# Side-chain replacements in a minibinder against an archaeal nucleotidyltransferase domain

The starting design is an 83-residue minibinder that lies with its first two helices against an archaeal polymerase beta nucleotidyltransferase domain-containing protein. Every structure and binding effect described here is predicted by computation, not measured.

Target sequence: MTYGREAAVLSLAVGCLKDVFGPRLLAVMLFGSRARGDHRPDSDYDLLMLLEDYEAGPVEDYFTAYRALRPFRDATLKDTTVAVVSLSDLKKHLSSALLLNALFEGIIIYDPKGVLARMKEKLLARLEELGIRRERADWGYTWRVPRTVKVPFSITIDVDERPQRLNRTLVC

Starting design: MDFLELFKYLKKLSPEQRKIIHKAIDMADDFAKENGIDPEEVYKKIKLGRDDEGNPIIIIDGEEIDLADLDKLKKIEEYFKLR

Co-folded model of the target and the binder:
Amino acid sequence: MTYGREAAVLSLAVGCLKDVFGPRLLAVMLFGSRARGDHRPDSDYDLLMLLEDYEAGPVEDYFTAYRALRPFRDATLKDTTVAVVSLSDLKKHLSSALLLNALFEGIIIYDPKGVLARMKEKLLARLEELGIRRERADWGYTWRVPRTVKVPFSITIDVDERPQRLNRTLVC
Amino acid sequence: MDFLELFKYLKKLSPEQRKIIHKAIDMADDFAKENGIDPEEVYKKIKLGRDDEGNPIIIIDGEEIDLADLDKLKKIEEYFKLR
Repeated sequence: MTYGREAAVLSLAVGCLKDVFGPRLLAVMLFGSRARGDHRPDSDYDLLMLLEDYEAGPVEDYFTAYRALRPFRDATLKDTTVAVVSLSDLKKHLSSALLLNALFEGIIIYDPKGVLARMKEKLLARLEELGIRRERADWGYTWRVPRTVKVPFSITIDVDERPQRLNRTLVC
Repeated sequence: MDFLELFKYLKKLSPEQRKIIHKAIDMADDFAKENGIDPEEVYKKIKLGRDDEGNPIIIIDGEEIDLADLDKLKKIEEYFKLR
């Protein structure tokens, strides 16, 4: 792995996003194939951006984030897929299989207040406490959920009895 | 479209479909710059969705553009007057 080049490229992406979102940008995380190390040379950069709050909404802010990364795309000749999420929405959806996979495999590249690192730490601890384990499958990954765990389950500090949208393939 | 729906939507796109959406965003940005318009005002005219069969579509100012349609890029270019 070329540490200096990859780090420089990711720093450019962070800089582009900071220039547009300012202090509302809490964290940036690389996920997907490049974070897993199973990417092809021409693979997109999958980025998750954590905002304190949305500026205009998840769709509009996704457009803004994609636009902000134009200098990155010009410099690298690689495309980006940017998942833009508010802190509130991230907390709300922690039991989603798709988001769990991203957070589990993700590499934090910008997190100056440690918000995302602390959330990931709490997530991993909660999964261990519940006995929830990630398993490799032919088509990707699945999450094994013991029968003693209420489904849909909640991954929050606060108790949330309402179902969250959990992939049924995670039910053991 | 909330965050989780958008995240799922983006992850299910083929590389070609994703390229079309990304091109539309870049065209909208270019249009806003050329006309001195706030990009967010242009983005309000762009919506993402699915048809009744679940296929991804893009909606520009109320007009549906099927992402499987080979002429979709031309339709997007005409809307933003990039020719």

Binder helix 1 sets F3 and F7 against a largely nonpolar target surface that includes F31, A83, V84, V85, L98 and L99. Binder helix 2 places H22 and I25 beside target Y62 and Y66, and turns the acidic D26, D29 and D30 toward target R67, R70 and R73. Farther along the binder, Y43, I46 and L48 gather around target F63.

Each mutant is made from, and compared with, the working design, which is the best one so far. Replacements are always in the binder, and target residues are marked as such.

## 1. F3Y/H22M/D26E

With F3Y/H22M/D26E, predicted affinity falls sharply. Y3 adds a hydroxyl and trades contact with target V84 for target H93. M22 still touches target Y66 but lacks the histidine's hydrogen bonds to target Y62, Y66 and D79. The longer E26 moves its salt bridge from target R73 to R70. Any of these could contribute, and none is kept.

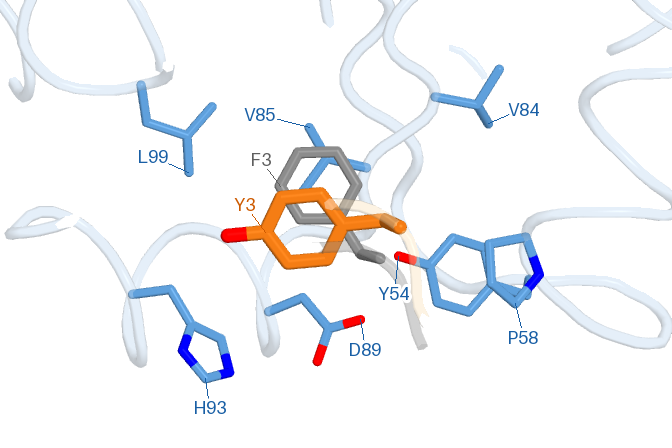
F3Y beside target V84, V85, H93 and L99, with the old side chain gray, the new one orange and target residues blue. Throughout, dashed lines are the polar contacts of just the one model drawn; the text goes by what most predictions agree on, which may be fewer bonds.

## 2. D2V

The D2V mutant is expected to be a weaker binder and is set aside. Both side chains only graze target P58, although L6 loses contact with target Y62. Aspartate often stabilizes the start of a helix, so valine may unsettle helix 1, but the contacts do not establish this.

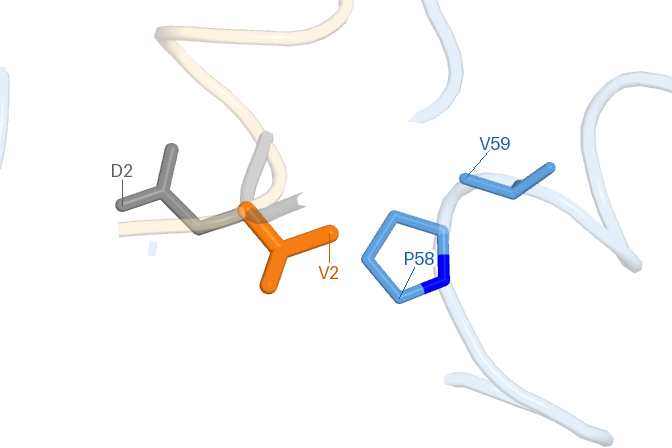
D2V near target P58 and V59.

## 3. L6P/L10M

The modelled interaction gets much weaker with L6P/L10M, and the pair is dropped. P6 still meets target V59 and Y62, and M10 still meets target Y62, but F3 loses target V84 and L4 loses target H93 and S96. Proline lacks the backbone hydrogen that a helix uses for bonding, so distortion of helix 1 is a plausible cause, though M10 may share the blame.

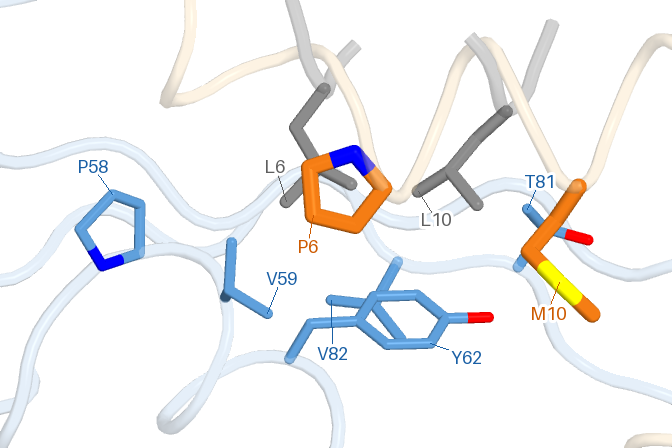
L6P/L10M with target P58, V59, Y62 and T81.

## 4. I21V/L48F

I21V/L48F leaves predicted affinity about where it was. Position 21 only brushes target Y62 with either side chain. The larger F48 keeps the leucine's contact with target F63 and also reaches target Y62, to which H22 loses its hydrogen bond. Gain and loss may cancel, and the working design stays as it is.

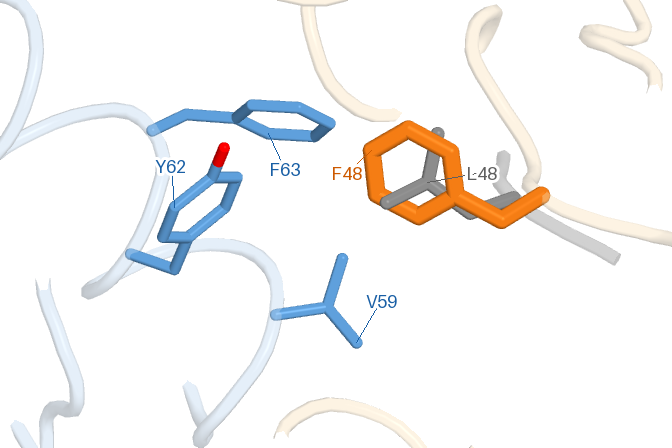
L48F beside target V59, Y62 and F63.

## 5. D30E

After D30E, the modelled interaction is essentially unchanged, so D30 stays. Either acid on helix 2 forms a salt bridge with target R70, whose flexible side chain can presumably accommodate the extra length. D26 stops resting against that arginine, at no evident net cost.

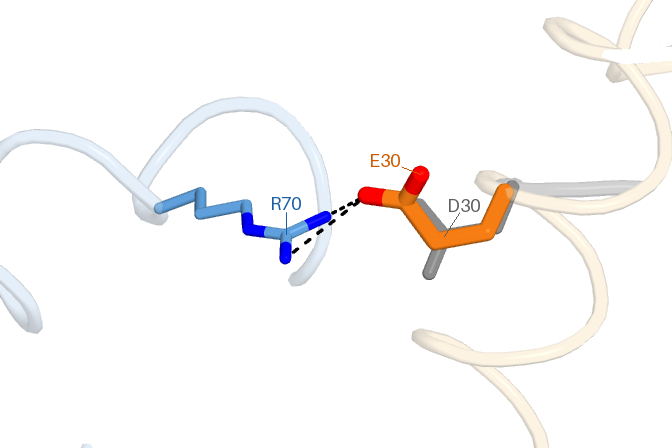
D30E and target R70.

## 6. Y43H/L48V

Predicted affinity falls with Y43H/L48V, and neither replacement is retained. H43, in helix 3, preserves the hydrogen bond to target R67 but gives up the tyrosine's packing against target F63 and T64. The shorter V48, in strand 1, scarcely reaches target F63, and I25 loses target Y62. Poorer cover of these aromatic rings probably outweighs a new salt bridge between E40 and target R67.

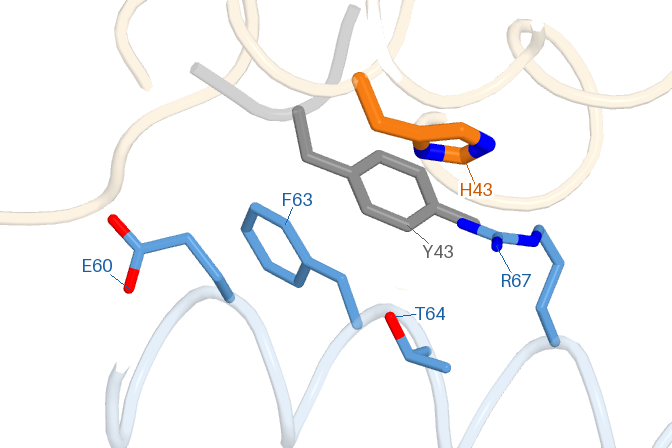
Y43H among target F63, T64 and R67.

## 7. L4D

The L4D mutant is expected to bind about as well as the working design and is not adopted. Leucine lies against target H93 and S96, whereas aspartate keeps only the histidine contact, and F7 loses target F31. Tolerance of a small, charged residue suggests that this polar part of the site depends little on hydrophobic burial.

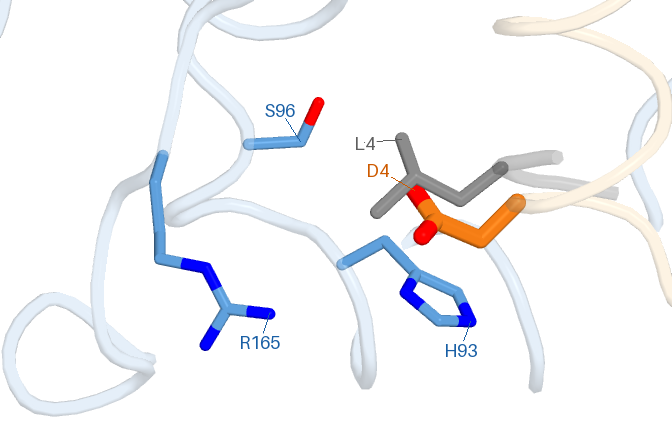
L4D near target H93, S96 and R165.

## 8. D26Q/D29N/Y43W

D26Q/D29N/Y43W makes the modelled interaction weaker and is discarded. The neutral amides cannot form the aspartates' salt bridges to target R67, R70 and R73, and the binder settles in a different position. Q26 now touches target F63 and hydrogen-bonds to target R67, N29 just skims target E60, and the bulky W43 lies against target V59. Lost charge pairing, added bulk or both could drive the move.

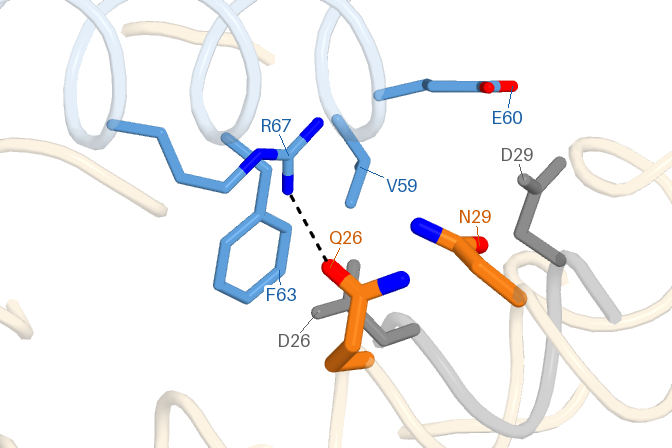
D26Q/D29N near target E60, F63 and R67, with the old binder laid onto the new pose.

## 9. L4M/K11M/R18K

With L4M/K11M/R18K, predicted affinity rises, and this mutant becomes the working design. M4 keeps the leucine's contacts with target H93 and S96. M11 gives up a salt bridge to target D46 but adds target F31 to its contact with target L98. K18 hydrogen-bonds to target T81, whereas arginine paired with target D44. Extending the nonpolar patch around F7 with M11 is an attractive explanation, but the three effects cannot be separated.

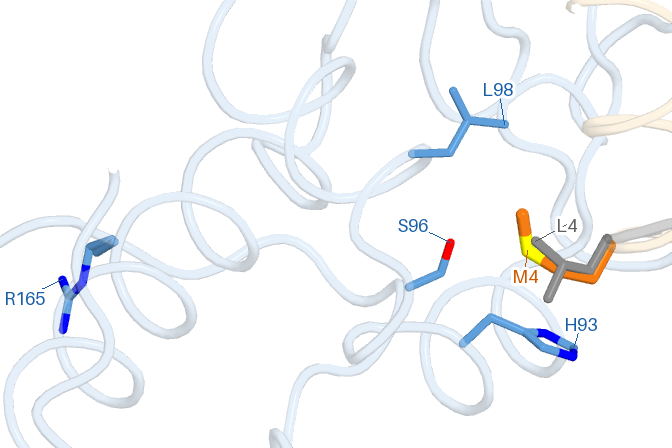
L4M beside target H93, S96 and L98.

## 10. M27I/D71G

M27I/D71G makes little difference to predicted affinity and is not carried forward. Position 27 in helix 2 and position 71 in helix 4 have no lasting contact with the target before or after, which fits the result.

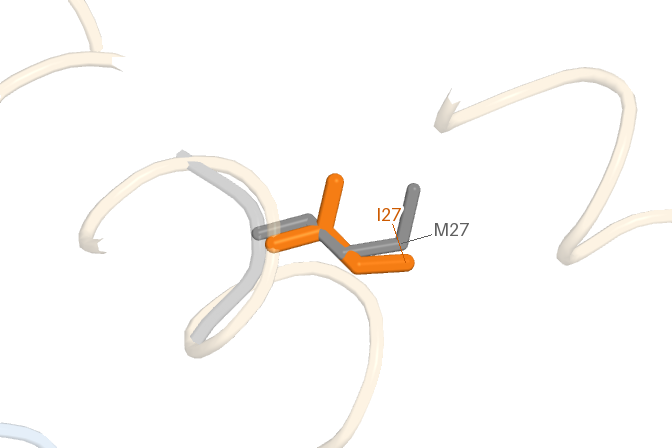
M27I, with no target residue close enough to draw.

## 11. H22Y/Y43I

The modelled interaction holds roughly steady with H22Y/Y43I, leaving the working design unchanged. Y22 rests against target Y66 and D79, and exchanges the histidine's hydrogen bonds to them for bonds to target T81 and the backbone of target T80. I43 lies against target F63 and R67 without the tyrosine's hydrogen bond. Elsewhere, K18 gains a salt bridge to target D44 while D29 loses its bridge to target R70. These exchanges appear to balance.

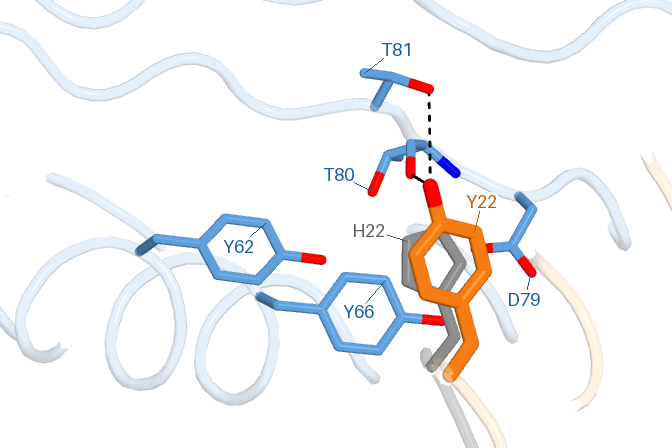
H22Y among target Y66, D79, T80 and T81.

## 12. F3A/L10Y/D26E

F3A/L10Y/D26E is expected to give a weaker binder and is rejected. A3 touches target Y54 and P58, abandoning the ring's contacts with target V84, V85, D89 and L99. Y10 adds a hydrogen bond to target Y62 and reaches target T81. E26 keeps the bridge to target R73 but leans on target Y66 instead of R70. Removing the phenyl ring is a likely cost, though it is not tested alone.

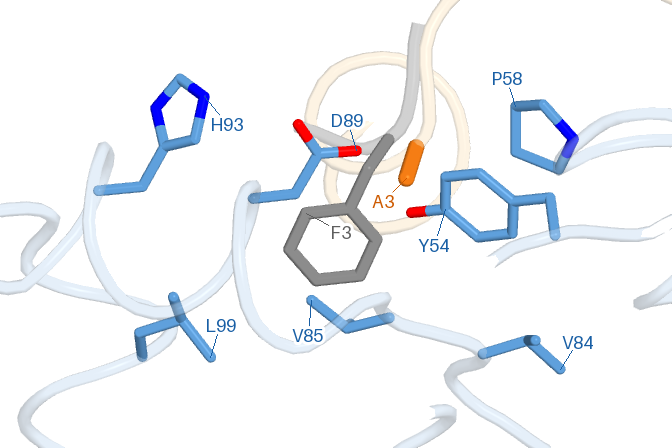
F3A with target Y54, P58, V84, V85 and L99.

## 13. F3Y/F7A/D26P

Predicted affinity falls steeply for F3Y/F7A/D26P, so the working design stands. Y3 retains the phenylalanine's partners this time. A7, however, loses target F31, A83 and L99 and hardly reaches target L98. P26 loses target R70 and R73, and D29 no longer pairs with target R70. A vacated hydrophobic patch, missing salt bridges and a proline within helix 2 could all contribute.

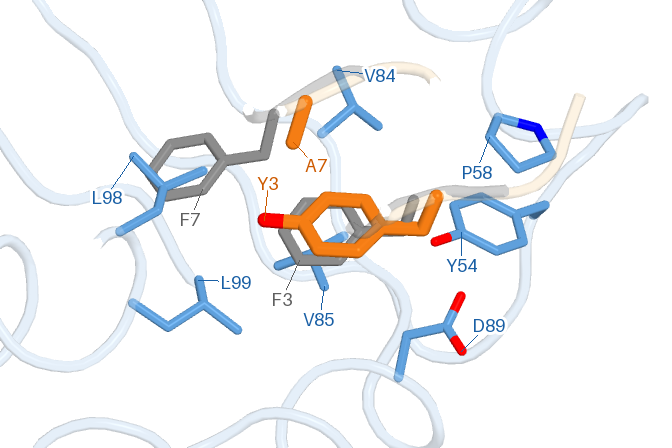
F3Y/F7A near target V84, V85, L98 and L99.

## 14. E40D/Y43R

E40D/Y43R produces no clear change in the modelled interaction and is not kept. R43 maintains contact with target F63 and reaches target E60, but puts a positive charge near target R67. D40 forms a salt bridge with that same target arginine, whereas E40 only grazed target T64. The new attraction may offset the repulsion.

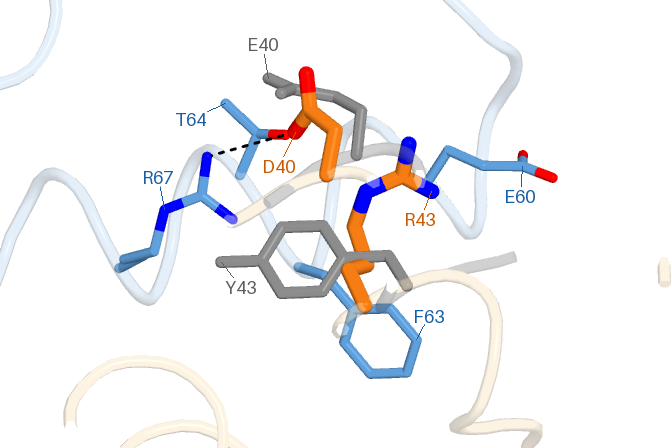
E40D/Y43R among target E60, F63, T64 and R67.

## 15. Y43F

The modelled interaction gets stronger with Y43F, which joins the working design. Removing the hydroxyl ends the hydrogen bond to target R67, but the ring now lies against that arginine as well as target F63. I25 also gains contact with target R67, L6 with target P58, and H22 with target D79. This single replacement suggests that a well-seated nonpolar ring is worth more here than the hydrogen bond.

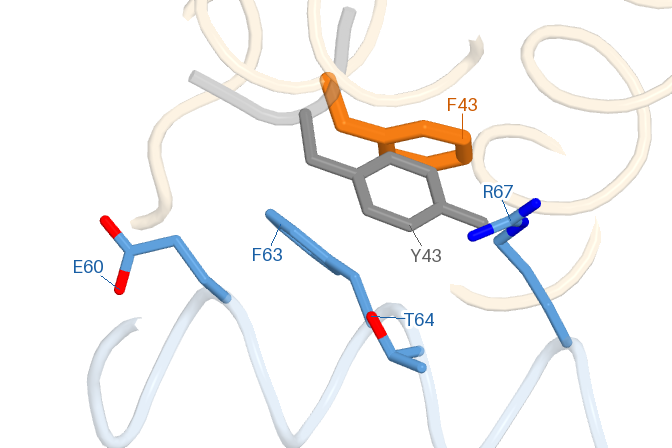
Y43F beside target F63 and R67.

## 16. D66L/A68D

The D66L/A68D mutant is expected to be a stronger binder and becomes the working design. Neither position 66 in strand 3 nor position 68 in the following loop makes sustained contact with the target, before or after. The contacts do not explain the gain.

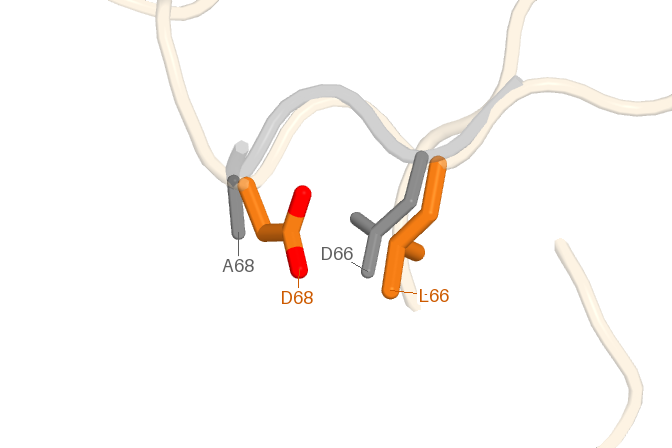
D66L/A68D, with no target residue near enough to show.

## 17. D2Q/L6R/D26K

With D2Q/L6R/D26K, predicted affinity falls a long way, and the mutant is discarded. Q2 loses a marginal contact with target P58. R6 keeps target P58 but loses the leucine's packing against target V59 and Y62, while M1, F3 and F7 also shed nonpolar contacts. K26 disengages from target R70 and R73. Positive charge probably suits neither the nonpolar surface nor the arginine cluster, although the effects are not isolated.

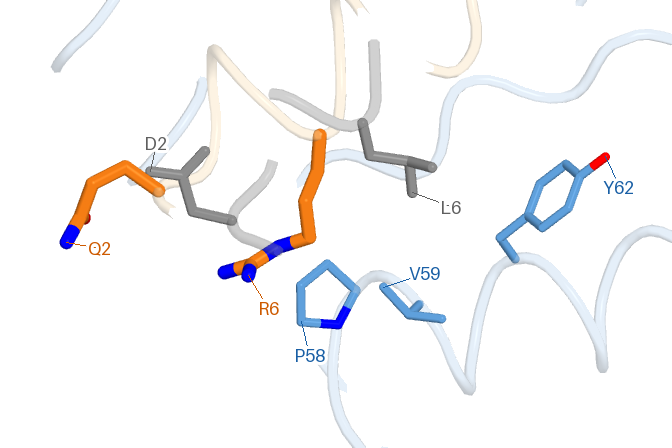
D2Q/L6R near target P58, V59 and Y62.

## The final design and what the target favors

The best design is mutant 16, which carries L4M/K11M/R18K/Y43F/D66L/A68D and is expected to be a much stronger binder than the starting design.

Final design: MDFMELFKYLMKLSPEQKKIIHKAIDMADDFAKENGIDPEEVFKKIKLGRDDEGNPIIIIDGEEILLDDLDKLKKIEEYFKLR

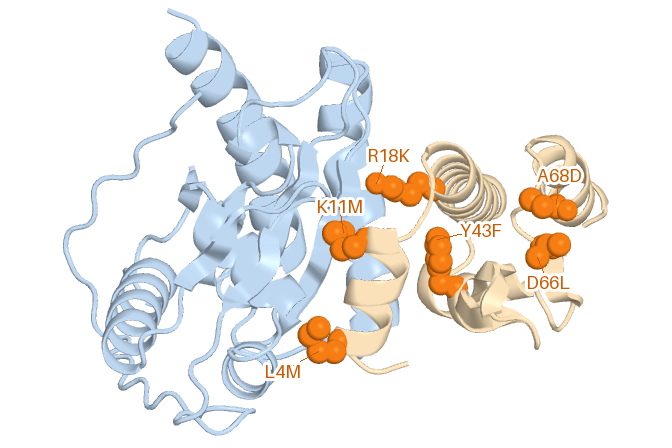
The final complex, with the target pale blue, the binder pale orange and side chains that differ from the start as orange spheres.

The predictions favor a large hydrophobic face on helix 1: F3 against target V84, V85 and L99, F7 and M11 against target F31 and L98, and L6 and L10 against target Y62. Position 4 is more permissive, while position 2 fares better with aspartate than valine.

On helix 2, they favor a hydrogen-bonding ring at position 22, nonpolar I25 among the target's aromatic residues, and acids at 26, 29 and 30 facing target R67, R70 and R73. Either acid serves at 30. Aspartate is the safest choice at 26, since every mutant that replaces it loses predicted affinity, though always alongside other replacements.

Around target F63, the predictions favor nonpolar cover from F43, I46 and L48, and phenylalanine at 43 is the only gain traced to a single replacement. Judging from the combined mutants, they argue against shrinking F3, F7 or L48, placing proline in either interface helix, neutralizing the acids, and introducing positive charge at position 6 or 26.